# Substitutions in an antibody Fv against a Clostridium DUF1659 protein

The target was a DUF1659 domain-containing protein from Clostridium, possibly a single domain of it.

Target sequence: MINSTAMKSTLAIKYVAGQDEGGKDILKTQRLGSVKTAATDENMFLVAAALGSLLLNPSVEVRRENENLIVSE

Starting Fv, with heavy (HC) and light (LC) chains each numbered sequentially: VH: QVQLQQSGAELARPGASVKLSCKATGYTFTDHPMQWVKQRPGQGMEWIGAINPFNDRTRYTQKFKGKATLTADKSSSTAFMQLRSLASEDSAVYYCARFLLSDGAVALAYWGQGTTLTVSS VL: QAVVTQESALTTSPGETVTLTCRSSTGPEVFFLLANWVQEKPDHLFTGLIGGTSNRVPGVPARFSGSLIGDKAALTITGAQTEDEAIYFCALPIIGQLVFGGGTKLTVL

Backbone model:
């Protein structure tokens, strides 16, 4: 039997950090580790909004990145 | 190294305006928003707002809308805060501060030395 | 309005472990993922210690650690030193603002 166990979640926030010489957006991703796997996607979005209130960079997207352990029993 | 150098102490009369400055060195000024904080004895620390020098966006705590105006001069790498209609409650030490952003860390690491404003009649 | 609450004062001795706590009126919310600890020394010398709950700013001594304990953010000084005597602020980013606690005056005798 193949089982998958959630190990951790990381909140990833992609935002516009600047523009290059041609006016194209430069994108960066800020990660926050140690997110409990039980935290809701709504709560993660609220955390991203809180950080965005202080950084004032246009947010492109918010992701939850999950790490799972996959085993055969 | 990142340094935030603030303008010198100010003495002002009620009703006047003052413009405080925060000169940034040791990093690309437009890459990092600047935070502004007020400290009064017994009143603790209050976040005033932030400015992003890249896009000139600002945000203010409701209490400081109409009181504070944040601007940034990219050519001198300097952030400014103008305080208008000064009153005794505006007497405080004002700080600029900047976040350190790295993998896993979002820390309010860098602080100016503070500017003392005294409003007296 | 969100309120961030800290102990007003704590006393410790050199070599002892002391833990400072930070609680928010909005509960043990995910906003503590953004919790910050800042040190104030005389005269108005501010230094960021920790952000993102537990991430030390480069150059901060390893005796400073951040964590979550129950519904609180915590700053632990393991093996306190006399130069750690200072005021410690918890700062919590929330939507639309950054909220500071009242600060904890740590005395090291």
């Amino acid at each position: 039997m193949i089982n998958s166990t959630a190990m951790k979640s990381t909140l990833a926030i992609k935002y516009v950090a600047g523009q290059d010489e041609g006016g194209k957006d430069i994108l960066k991703t800020q990660r926050l580790g140690s997110v409990k796997t039980a935290a809701t996607d709504e709560n993660m979005f609220l955390v991203a909004a809180a950080l965005g209130s202080l950084l004032l960079n246009p947010s492109v997207e918010v992701r939850r990145e999950n790490e799972n352990l996959i085993v055969s029993e | 190294q990142v340094q935030l150098q603030q303008s010198g102490a100010e003495l002002a009369r009620p009703g006047a305006s003052v413009k405080l400055s925060c000169k940034a060195t040791g990093y690309t000024f437009t890459d990092h928003p600047m935070q502004w904080v007020k400290q009064r004895p017994g009143q603790g620390m209050e976040w005033i707002g932030a400015i992003n020098p890249f896009n000139d966006r600002t945000r203010y705590t409701q209490k400081f809308k109409g009181k504070a105006t944040l601007t940034a001069d990219k050519s001198s790498s300097t952030a400014f805060m103008q305080l208008r209609s000064l009153a005794s409650e505006d007497s405080a030490v004002y700080y600029c501060a900047r976040f350190l952003l790295s993998d896993g860390a979002v820390a309010l690491a860098y602080w100016g030395q503070g500017t003392t404003l005294t409003v007296s009649s | 309005q969100a309120v961030v609450t800290q102990e007003s004062a704590l006393t410790t001795s050199p070599g002892e472990t002391v833990t400072l706590t930070c609680r928010s009126s909005t509960g043990p919310e995910v906003f503590f993922l953004l919790a910050n600890w800042v040190q104030e020394k005389p005269d108005h010398l501010f230094t960021g210690l920790i952000g993102g709950t537990s991430n030390r700013v480069p150059g901060v001594p390893a005796r400073f650690s951040g964590s979550l304990i129950g519904d609180k953010a915590a700053l632990t000084i393991t093996g306190a030193q006399t130069e750690d005597e200072a005021i410690y602020f918890c700062a919590l980013p929330i939507i639309g603002q950054l909220v500071f606690g009242g600060g904890t005056k740590l005395t090291v005798l």

All structures and outcomes here were computed by a structure prediction model, and none was tested experimentally.

## LC Val30 to Tyr and Gly96 to Ser

In the starting Fv, the first baseline, LC Val30 lay against target Asn43 and Val47, while the LC Gly96 backbone hydrogen-bonded to target Ser53. The predicted outcome of this variant was a loss of engagement. The tyrosine shifted to target Leu46 and Val47, and the serine only grazed Ser53. HC Asn52 and Asn55 also lost their bonds to the target Leu56 backbone, suggesting a disturbance across the interface.

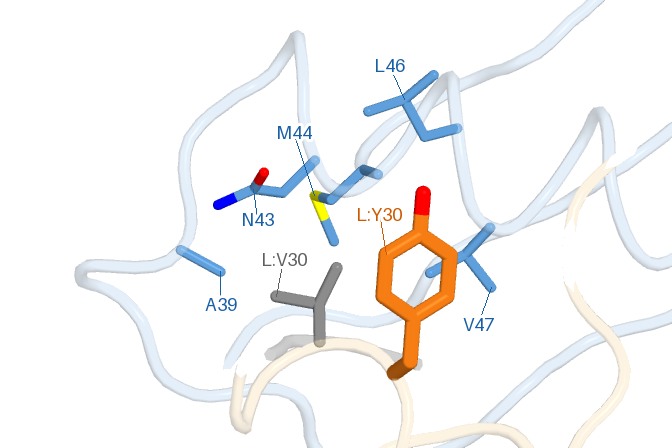
LC Val30 to Tyr near target Asn43, Leu46 and Val47, with the old side chain gray, the new one orange and the target blue. Each close-up shows one of several predicted models, with close polar atoms joined by dashes; only those that persist from model to model count as bonds in the text.

## HC Gly104 to Pro and LC Pro93 to Glu

HC Gly104 paired backbone to backbone with target Arg31, and LC Pro93 rested on target Leu54. These substitutions were expected to lower affinity sharply, and the baseline stood. Proline, which has no amide hydrogen, lost the pairing, while the glutamate sat against target Ala50 and Leu54. Either interrupted strand pairing or a charge on a nonpolar patch could have been responsible.

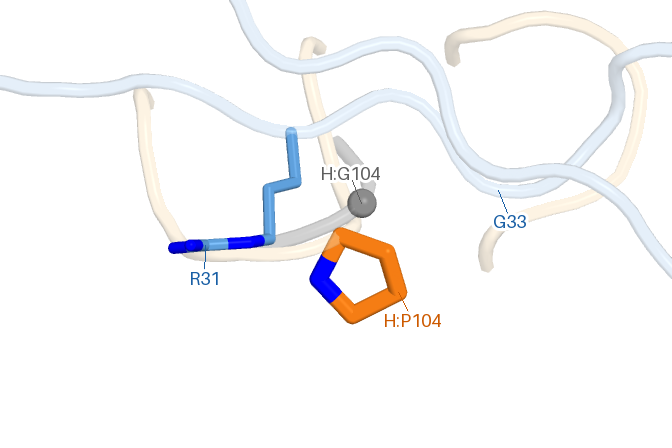
HC Gly104 to Pro beside target Arg31 and Gly33.

## HC Arg57 to Lys; LC Leu34 to Phe, Ile94 to Ala and Gly96 to Asn

HC Arg57 leaned on target Leu56, and LC Leu34 on target Leu32, Val47 and Leu51. LC Ile94 skimmed target Ala50 and Ser53, beside the LC Gly96 bond. Modelling indicated that this variant should bind more weakly. The phenylalanine kept the leucine's partners, but the lysine and asparagine hardly reached the target and the alanine had no stable contact. The loosened hold on Ser53 and Leu56 was a plausible cause.

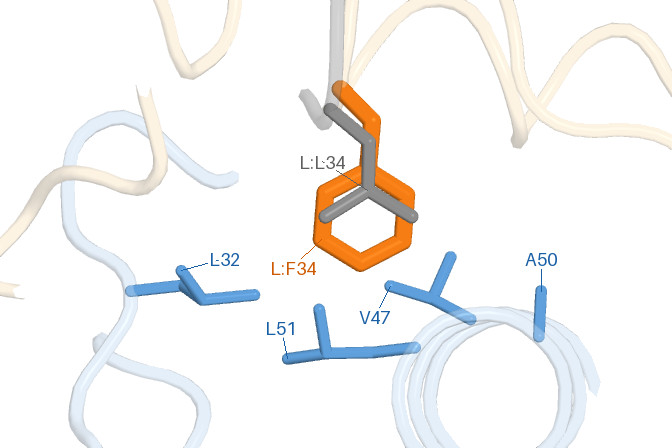
LC Leu34 to Phe among target Leu32, Val47, Ala50 and Leu51.

## HC Asn52 to Val and Val106 to Trp

HC Asn52 hydrogen-bonded to target Asn57 and the backbone of Leu55 and Leu56. HC Val106 nestled against target Gln30, Leu32 and Leu51. For predicted binding, the pair was detrimental. The new valine offered only nonpolar contact with Leu56. The tryptophan reached target Ile13 and bonded to the Arg31 backbone but left Leu32. Its bulk may have displaced neighbouring loops, since HC Asn55 and Arg57 also released Leu56.

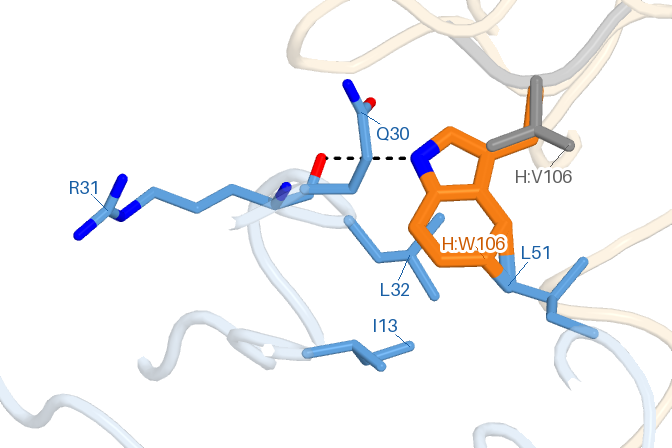
HC Val106 to Trp with target Ile13, Gln30, Arg31, Leu32 and Leu51.

## HC Ala50 to Ile and Phe54 to Tyr; LC Val30 to Arg and Gly96 to Thr

HC Ala50 brushed target Leu54 and Leu56, and HC Phe54 covered target Gly18 and Gln19. LC Val30 and Gly96 held the target helix at Asn43, Val47 and Ser53. Computed binding decreased. The isoleucine met Leu56, the tyrosine bonded to the Gln19 backbone, the arginine moved to target Leu46, and the threonine touched Ser53 without bonding. HC Trp47 lost target Leu54, so the added bulk probably unseated the Fv.

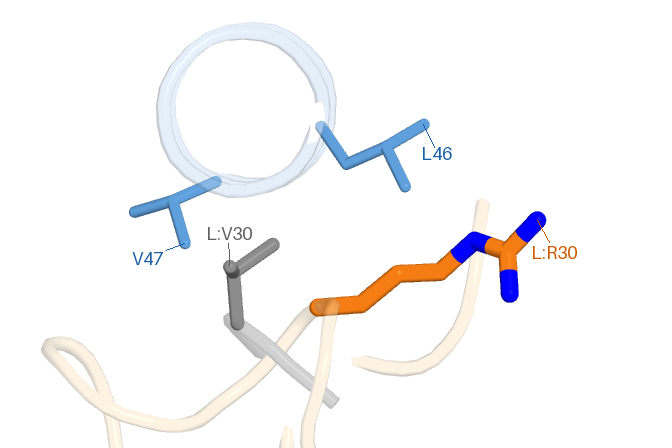
LC Val30 to Arg near target Leu46 and Val47, with the old binder superposed on the new pose.

## HC Ser102 to Leu; LC Val30 to Leu, Leu33 to Gly and Ile95 to Gln

The HC Ser102 backbone bonded to target Gln30. LC Val30 contacted target Asn43 and Val47, LC Leu33 target Val35, and LC Ile95 target Leu46, Ala49 and Ala50. With these substitutions installed, the Fv was predicted to be an inferior binder and was set aside. None of the new residues made firm contact, and thinner hydrophobic coverage of the helix likely contributed.

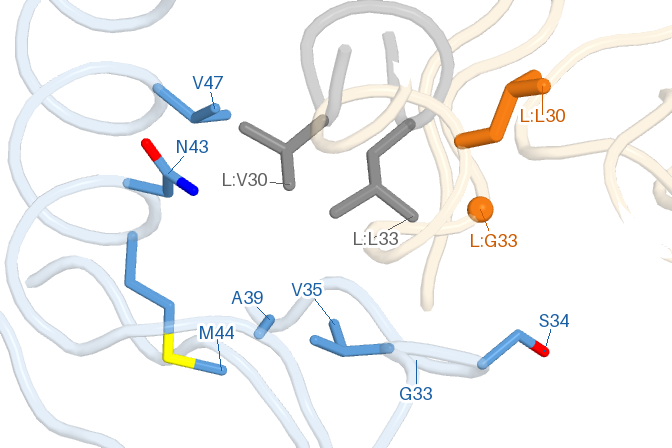
LC Leu33 to Gly and Val30 to Leu near target Val35, Asn43 and Val47.

## HC Pro33 to Thr and LC Ile94 to Ala

HC Pro33 sat on target Leu55, whereas LC Ile94 only skimmed target Ala50 and Ser53. The modelled outcome was improved engagement, and this variant became the baseline. The threonine kept the packing and added a hydrogen bond to the Leu55 backbone, while the alanine remained peripheral. LC Pro28 also reached target Asn43, and LC Glu29 formed a salt bridge with target Lys36. Threonine's hydroxyl offered an attractive explanation, although neither substitution was tried alone.

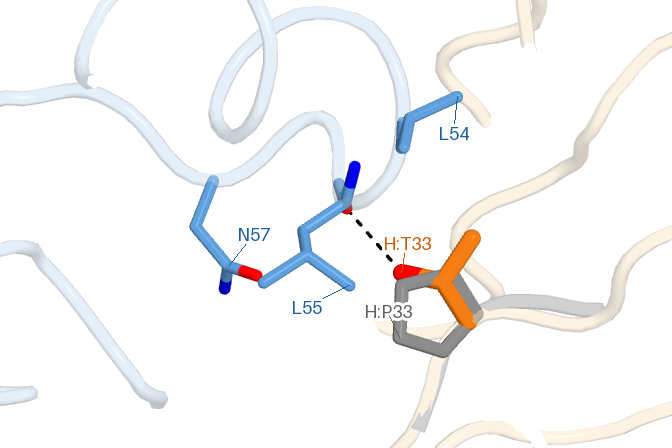
HC Pro33 to Thr beside target Leu54, Leu55 and Asn57.

## HC Thr33 to Ile and Ala105 to Pro

HC Thr33 carried that new bond to target Leu55, and the HC Ala105 backbone bonded to target Gln30. The substitutions were expected to reduce affinity relative to the new baseline. Isoleucine spread over target Leu54, Leu55 and Leu56 without a hydrogen bond, the proline disengaged, and HC Asn52 lost its bonds to the target backbone. Extra nonpolar contact apparently could not repay these losses.

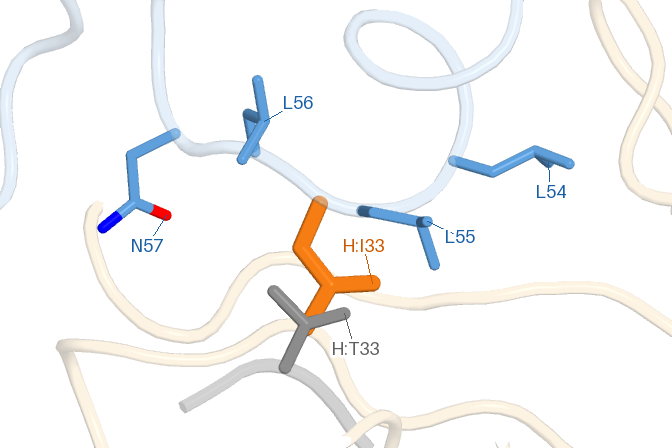
HC Thr33 to Ile against target Leu54, Leu55 and Leu56.

## HC Phe54 to Leu; LC Pro28 to Asn, Leu33 to Pro and Ile95 to Val

HC Phe54 spanned target Val16, Gly18 and Gln19. LC Pro28 touched target Asn43, LC Leu33 target Leu32 and Val35, and LC Ile95 target Ala49 and Ala50. Predicted binding was little different, so the baseline stayed. The leucine kept only Gly18 and the asparagine detached, but the valine retained both alanines and the proline met target Val35 and Val47. Preserved hydrophobic contact may have sufficed, even without the Lys36 salt bridge.

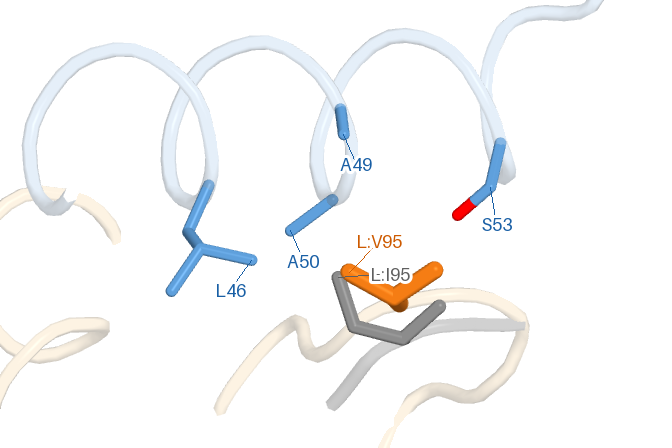
LC Ile95 to Val facing target Leu46, Ala49, Ala50 and Ser53.

## HC Asn52 to Gly and Thr58 to Ser

HC Asn52 bonded to the backbone of target Leu55 and Leu56, while HC Thr58 scarcely met Leu56. As far as modelled binding went, the pair was about neutral and was not retained. Glycine gave up the bonds, and the serine stayed marginal. HC Thr33 extended onto Leu56, perhaps compensating, so the asparagine appeared dispensable in this setting.

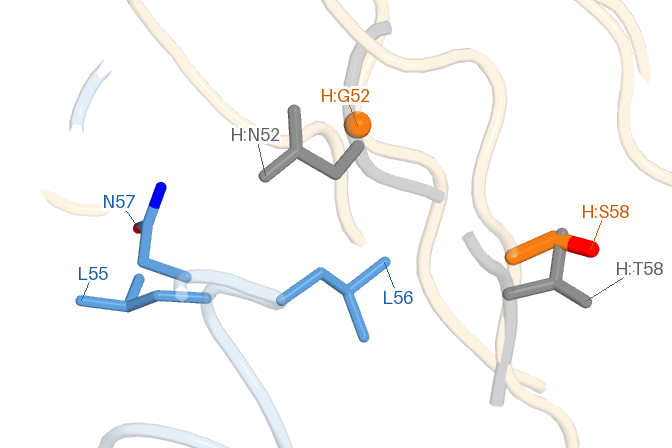
HC Asn52 to Gly and Thr58 to Ser near target Leu55, Leu56 and Asn57.

## LC Pro28 to Ser and Leu98 to Phe

LC Pro28 contacted target Asn43, and LC Leu98 target Leu54. Computed binding showed essentially no change, leaving the baseline in place. The serine largely withdrew and HC Arg59 lost its bond to the target Ser53 backbone, but the phenylalanine still covered Leu54. That site seemed to accept either hydrophobic side chain.

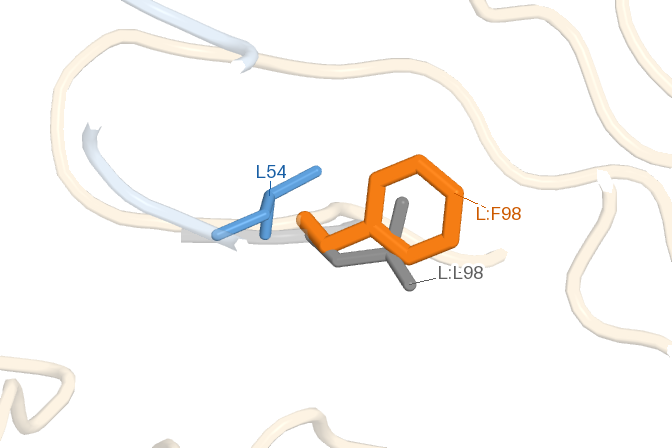
LC Leu98 to Phe against target Leu54.

## HC Phe54 to His, Phe99 to Tyr and Leu101 to Phe; LC Pro28 to Leu

HC Phe54 covered target Val16, Gly18 and Gln19, HC Phe99 target Leu54, HC Leu101 target Leu55, and LC Pro28 target Asn43. The resulting Fv was predicted to be a poorer binder. The histidine kept only Gly18, the tyrosine retreated from Leu54, and the LC leucine detached. The new phenylalanine added target Gln30 and Leu51, but HC Gly104 lost its pairing with target Arg31. Since trimming the HC Phe54 and LC Pro28 contacts had been tolerated, suspicion fell on HC positions 99 and 101.

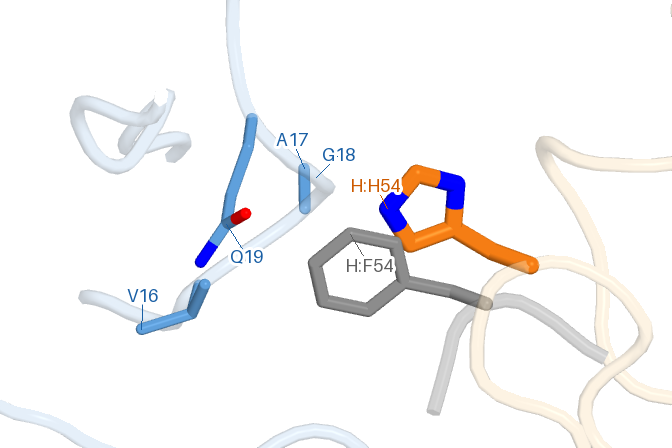
HC Phe54 to His over target Val16, Gly18 and Gln19.

## HC Ala50 to Phe and LC Gly96 to Arg

HC Ala50 lay just within reach of target Leu54 and Leu56, and LC Gly96 bonded to target Ser53. The predicted outcome was a large loss of engagement. The arginine preserved the backbone bond, and the phenylalanine pressed on Ser53 and Leu54. However, HC Thr33 and Asn52 lost their bonds to the target backbone, as though the larger residues had wedged the surfaces apart.

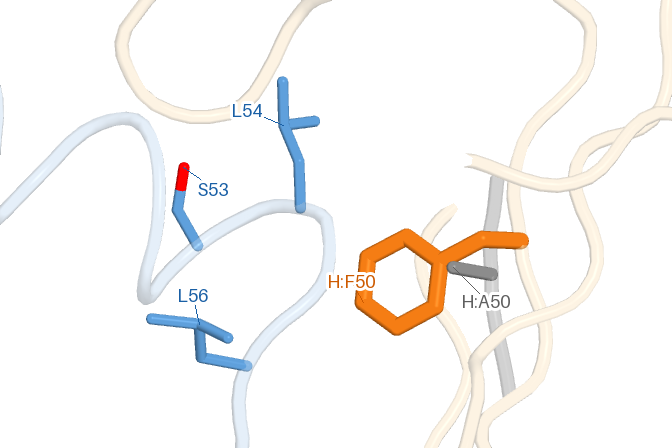
HC Ala50 to Phe beside target Ser53, Leu54 and Leu56.

## HC Ala50 to Gln; LC Phe31 to Leu, Leu33 to Phe and Ile95 to Met

HC Ala50 bordered target Leu54 and Leu56. LC Phe31 covered target Leu46, Val47 and Ala50, LC Leu33 target Leu32 and Val35, and LC Ile95 target Ala49 and Ala50. This set was expected to lower affinity greatly. The glutamine bonded to the target Ser53 backbone and the phenylalanine reached target Ala39 and Val47, but the leucine and methionine disengaged. HC Thr33 and Gln35 lost their bonds to target Leu55 and Leu54, again suggesting crowding around HC position 50.

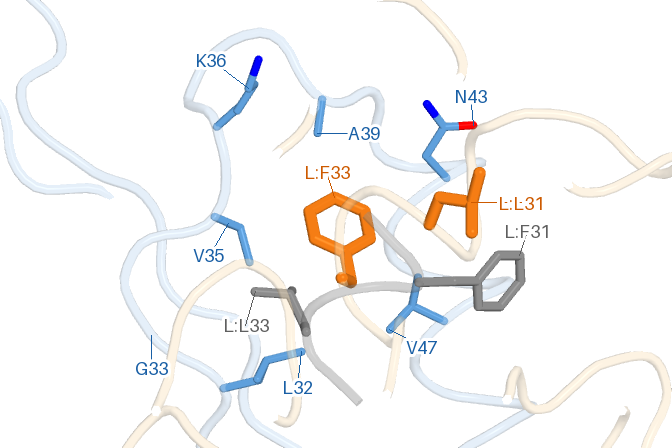
LC Leu33 to Phe and Phe31 to Leu near target Val35, Ala39 and Val47.

## HC Arg59 to Met and Ala105 to Leu

HC Arg59 bonded to the target Ser53 backbone and lay along Ser53 and Leu56. The HC Ala105 backbone bonded to target Gln30. These substitutions were predicted to weaken binding. The leucine preserved its backbone bond, but methionine kept only Leu56, and HC Phe99 slipped off target Leu54. Losing the arginine's bond had been tolerated earlier, so the reduced packing may have mattered more.

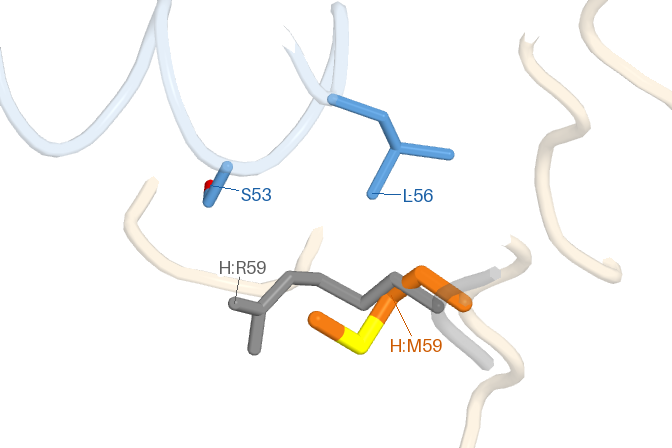
HC Arg59 to Met beside target Ser53 and Leu56.

## HC Leu101 to Ala and LC Leu98 to Phe

HC Leu101 rested on target Leu55, and LC Leu98 on target Leu54. In the model, this combination was detrimental to binding. The phenylalanine again held Leu54, whereas the alanine left Leu55 and only grazed target Gln30. LC Ile95 also lost the helix. Because the same LC substitution had appeared in a neutral variant, truncating HC Leu101 was the likelier cause.

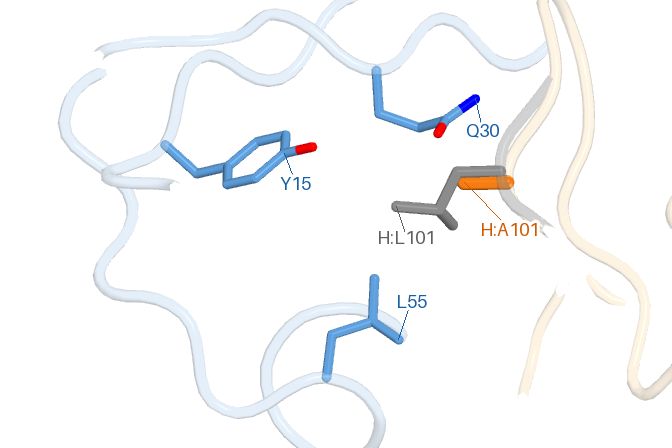
HC Leu101 to Ala near target Tyr15, Gln30 and Leu55.

## HC Gly104 to Asp and Ala105 to Ser; LC Phe31 to Ile and Ala35 to Leu

The HC Gly104 backbone paired with target Arg31 and Gly33, and that of HC Ala105 bonded to target Gln30. LC Phe31 covered target Leu46, Val47 and Ala50, while LC Ala35 had no stable contact. Computed binding increased, making this variant the baseline.

The aspartate kept the Gly33 pairing, and the serine bonded to both Gln30 and Arg31 through its backbone. The isoleucine retained only Val47, the leucine stayed off the target, and LC Ala94 gained a backbone bond to target Ser53. Better seating along the target strand may have helped, but no substitution was isolated.

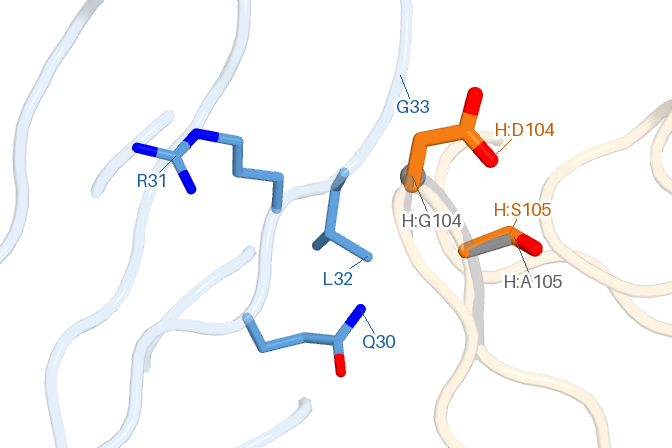
HC Gly104 to Asp and Ala105 to Ser along target Gln30 to Gly33.

## HC Asn52 to Tyr and LC Ala94 to Val

HC Asn52 bonded to target Leu55, Leu56 and Asn57, and LC Ala94 to target Ser53. With both replaced, the Fv was predicted to bind less well than the baseline. The tyrosine still touched Leu56 and bonded to Asn57, but the bonds to the target backbone vanished, including that from HC Asn55. The valine lost its Ser53 bond. Given that glycine had been tolerated at HC position 52, poor fit seemed likelier than the loss of asparagine's bonds alone.

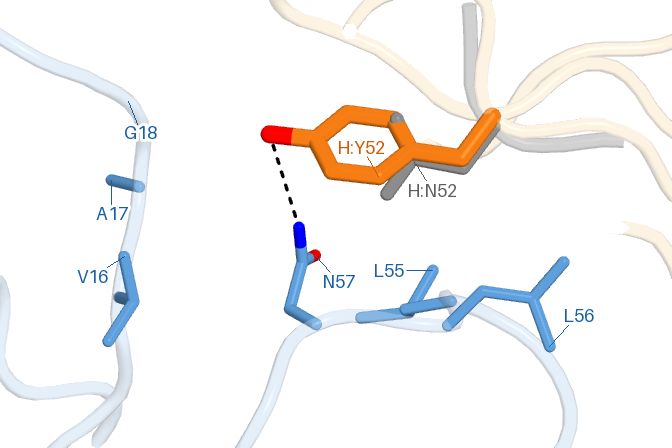
HC Asn52 to Tyr near target Leu55, Leu56 and Asn57.

## The resulting Fv

The best design carried HC Pro33 to Thr, Gly104 to Asp and Ala105 to Ser, with LC Phe31 to Ile, Ala35 to Leu and Ile94 to Ala. Its predicted binding was far better than the starting Fv's, and its interface was modelled with confidence.

Its sequence: VH: QVQLQQSGAELARPGASVKLSCKATGYTFTDHTMQWVKQRPGQGMEWIGAINPFNDRTRYTQKFKGKATLTADKSSSTAFMQLRSLASEDSAVYYCARFLLSDDSVALAYWGQGTTLTVSS VL: QAVVTQESALTTSPGETVTLTCRSSTGPEVIFLLLNWVQEKPDHLFTGLIGGTSNRVPGVPARFSGSLIGDKAALTITGAQTEDEAIYFCALPAIGQLVFGGGTKLTVL

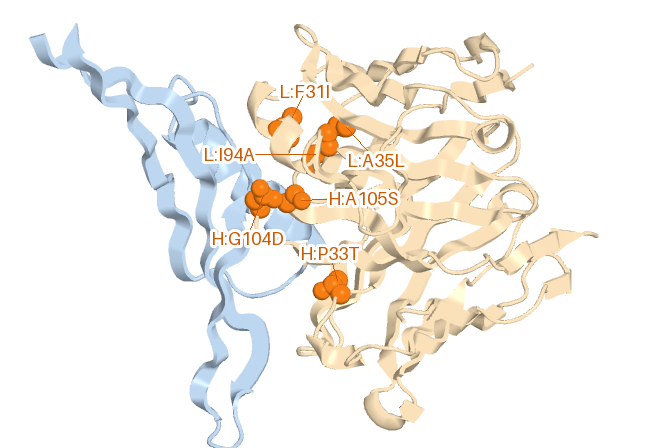
The whole complex, with the target pale blue, the Fv pale orange and side chains differing from the start as orange spheres.

## What the predictions favored

Around target Ser53 to Leu56, the predictions favored hydrophobic packing ringed by hydrogen bonds. HC Trp47 and Phe99, with LC Pro93 and Leu or Phe at LC position 98, enclosed Leu54. Polar HC Thr33, Gln35, Asn52, Asn55 and Arg59 addressed the target backbone, although glycine could replace Asn52.

Along target Gln30 to Gly33, they favored an available backbone at HC positions 102, 104 and 105, flanked by hydrophobic HC Leu101 and Val106. On the helix face around target Val47 and Ala50, compact nonpolar residues suited LC positions 30, 31, 33, 34 and 95.

The models argued against enlarging HC Ala50 or LC Gly96, putting proline at HC positions 104 or 105, truncating HC Leu101, and placing a charge at LC position 93. These inferences all came from combined substitutions, but extra side-chain contact repeatedly failed to help when the surrounding backbone bonds gave way.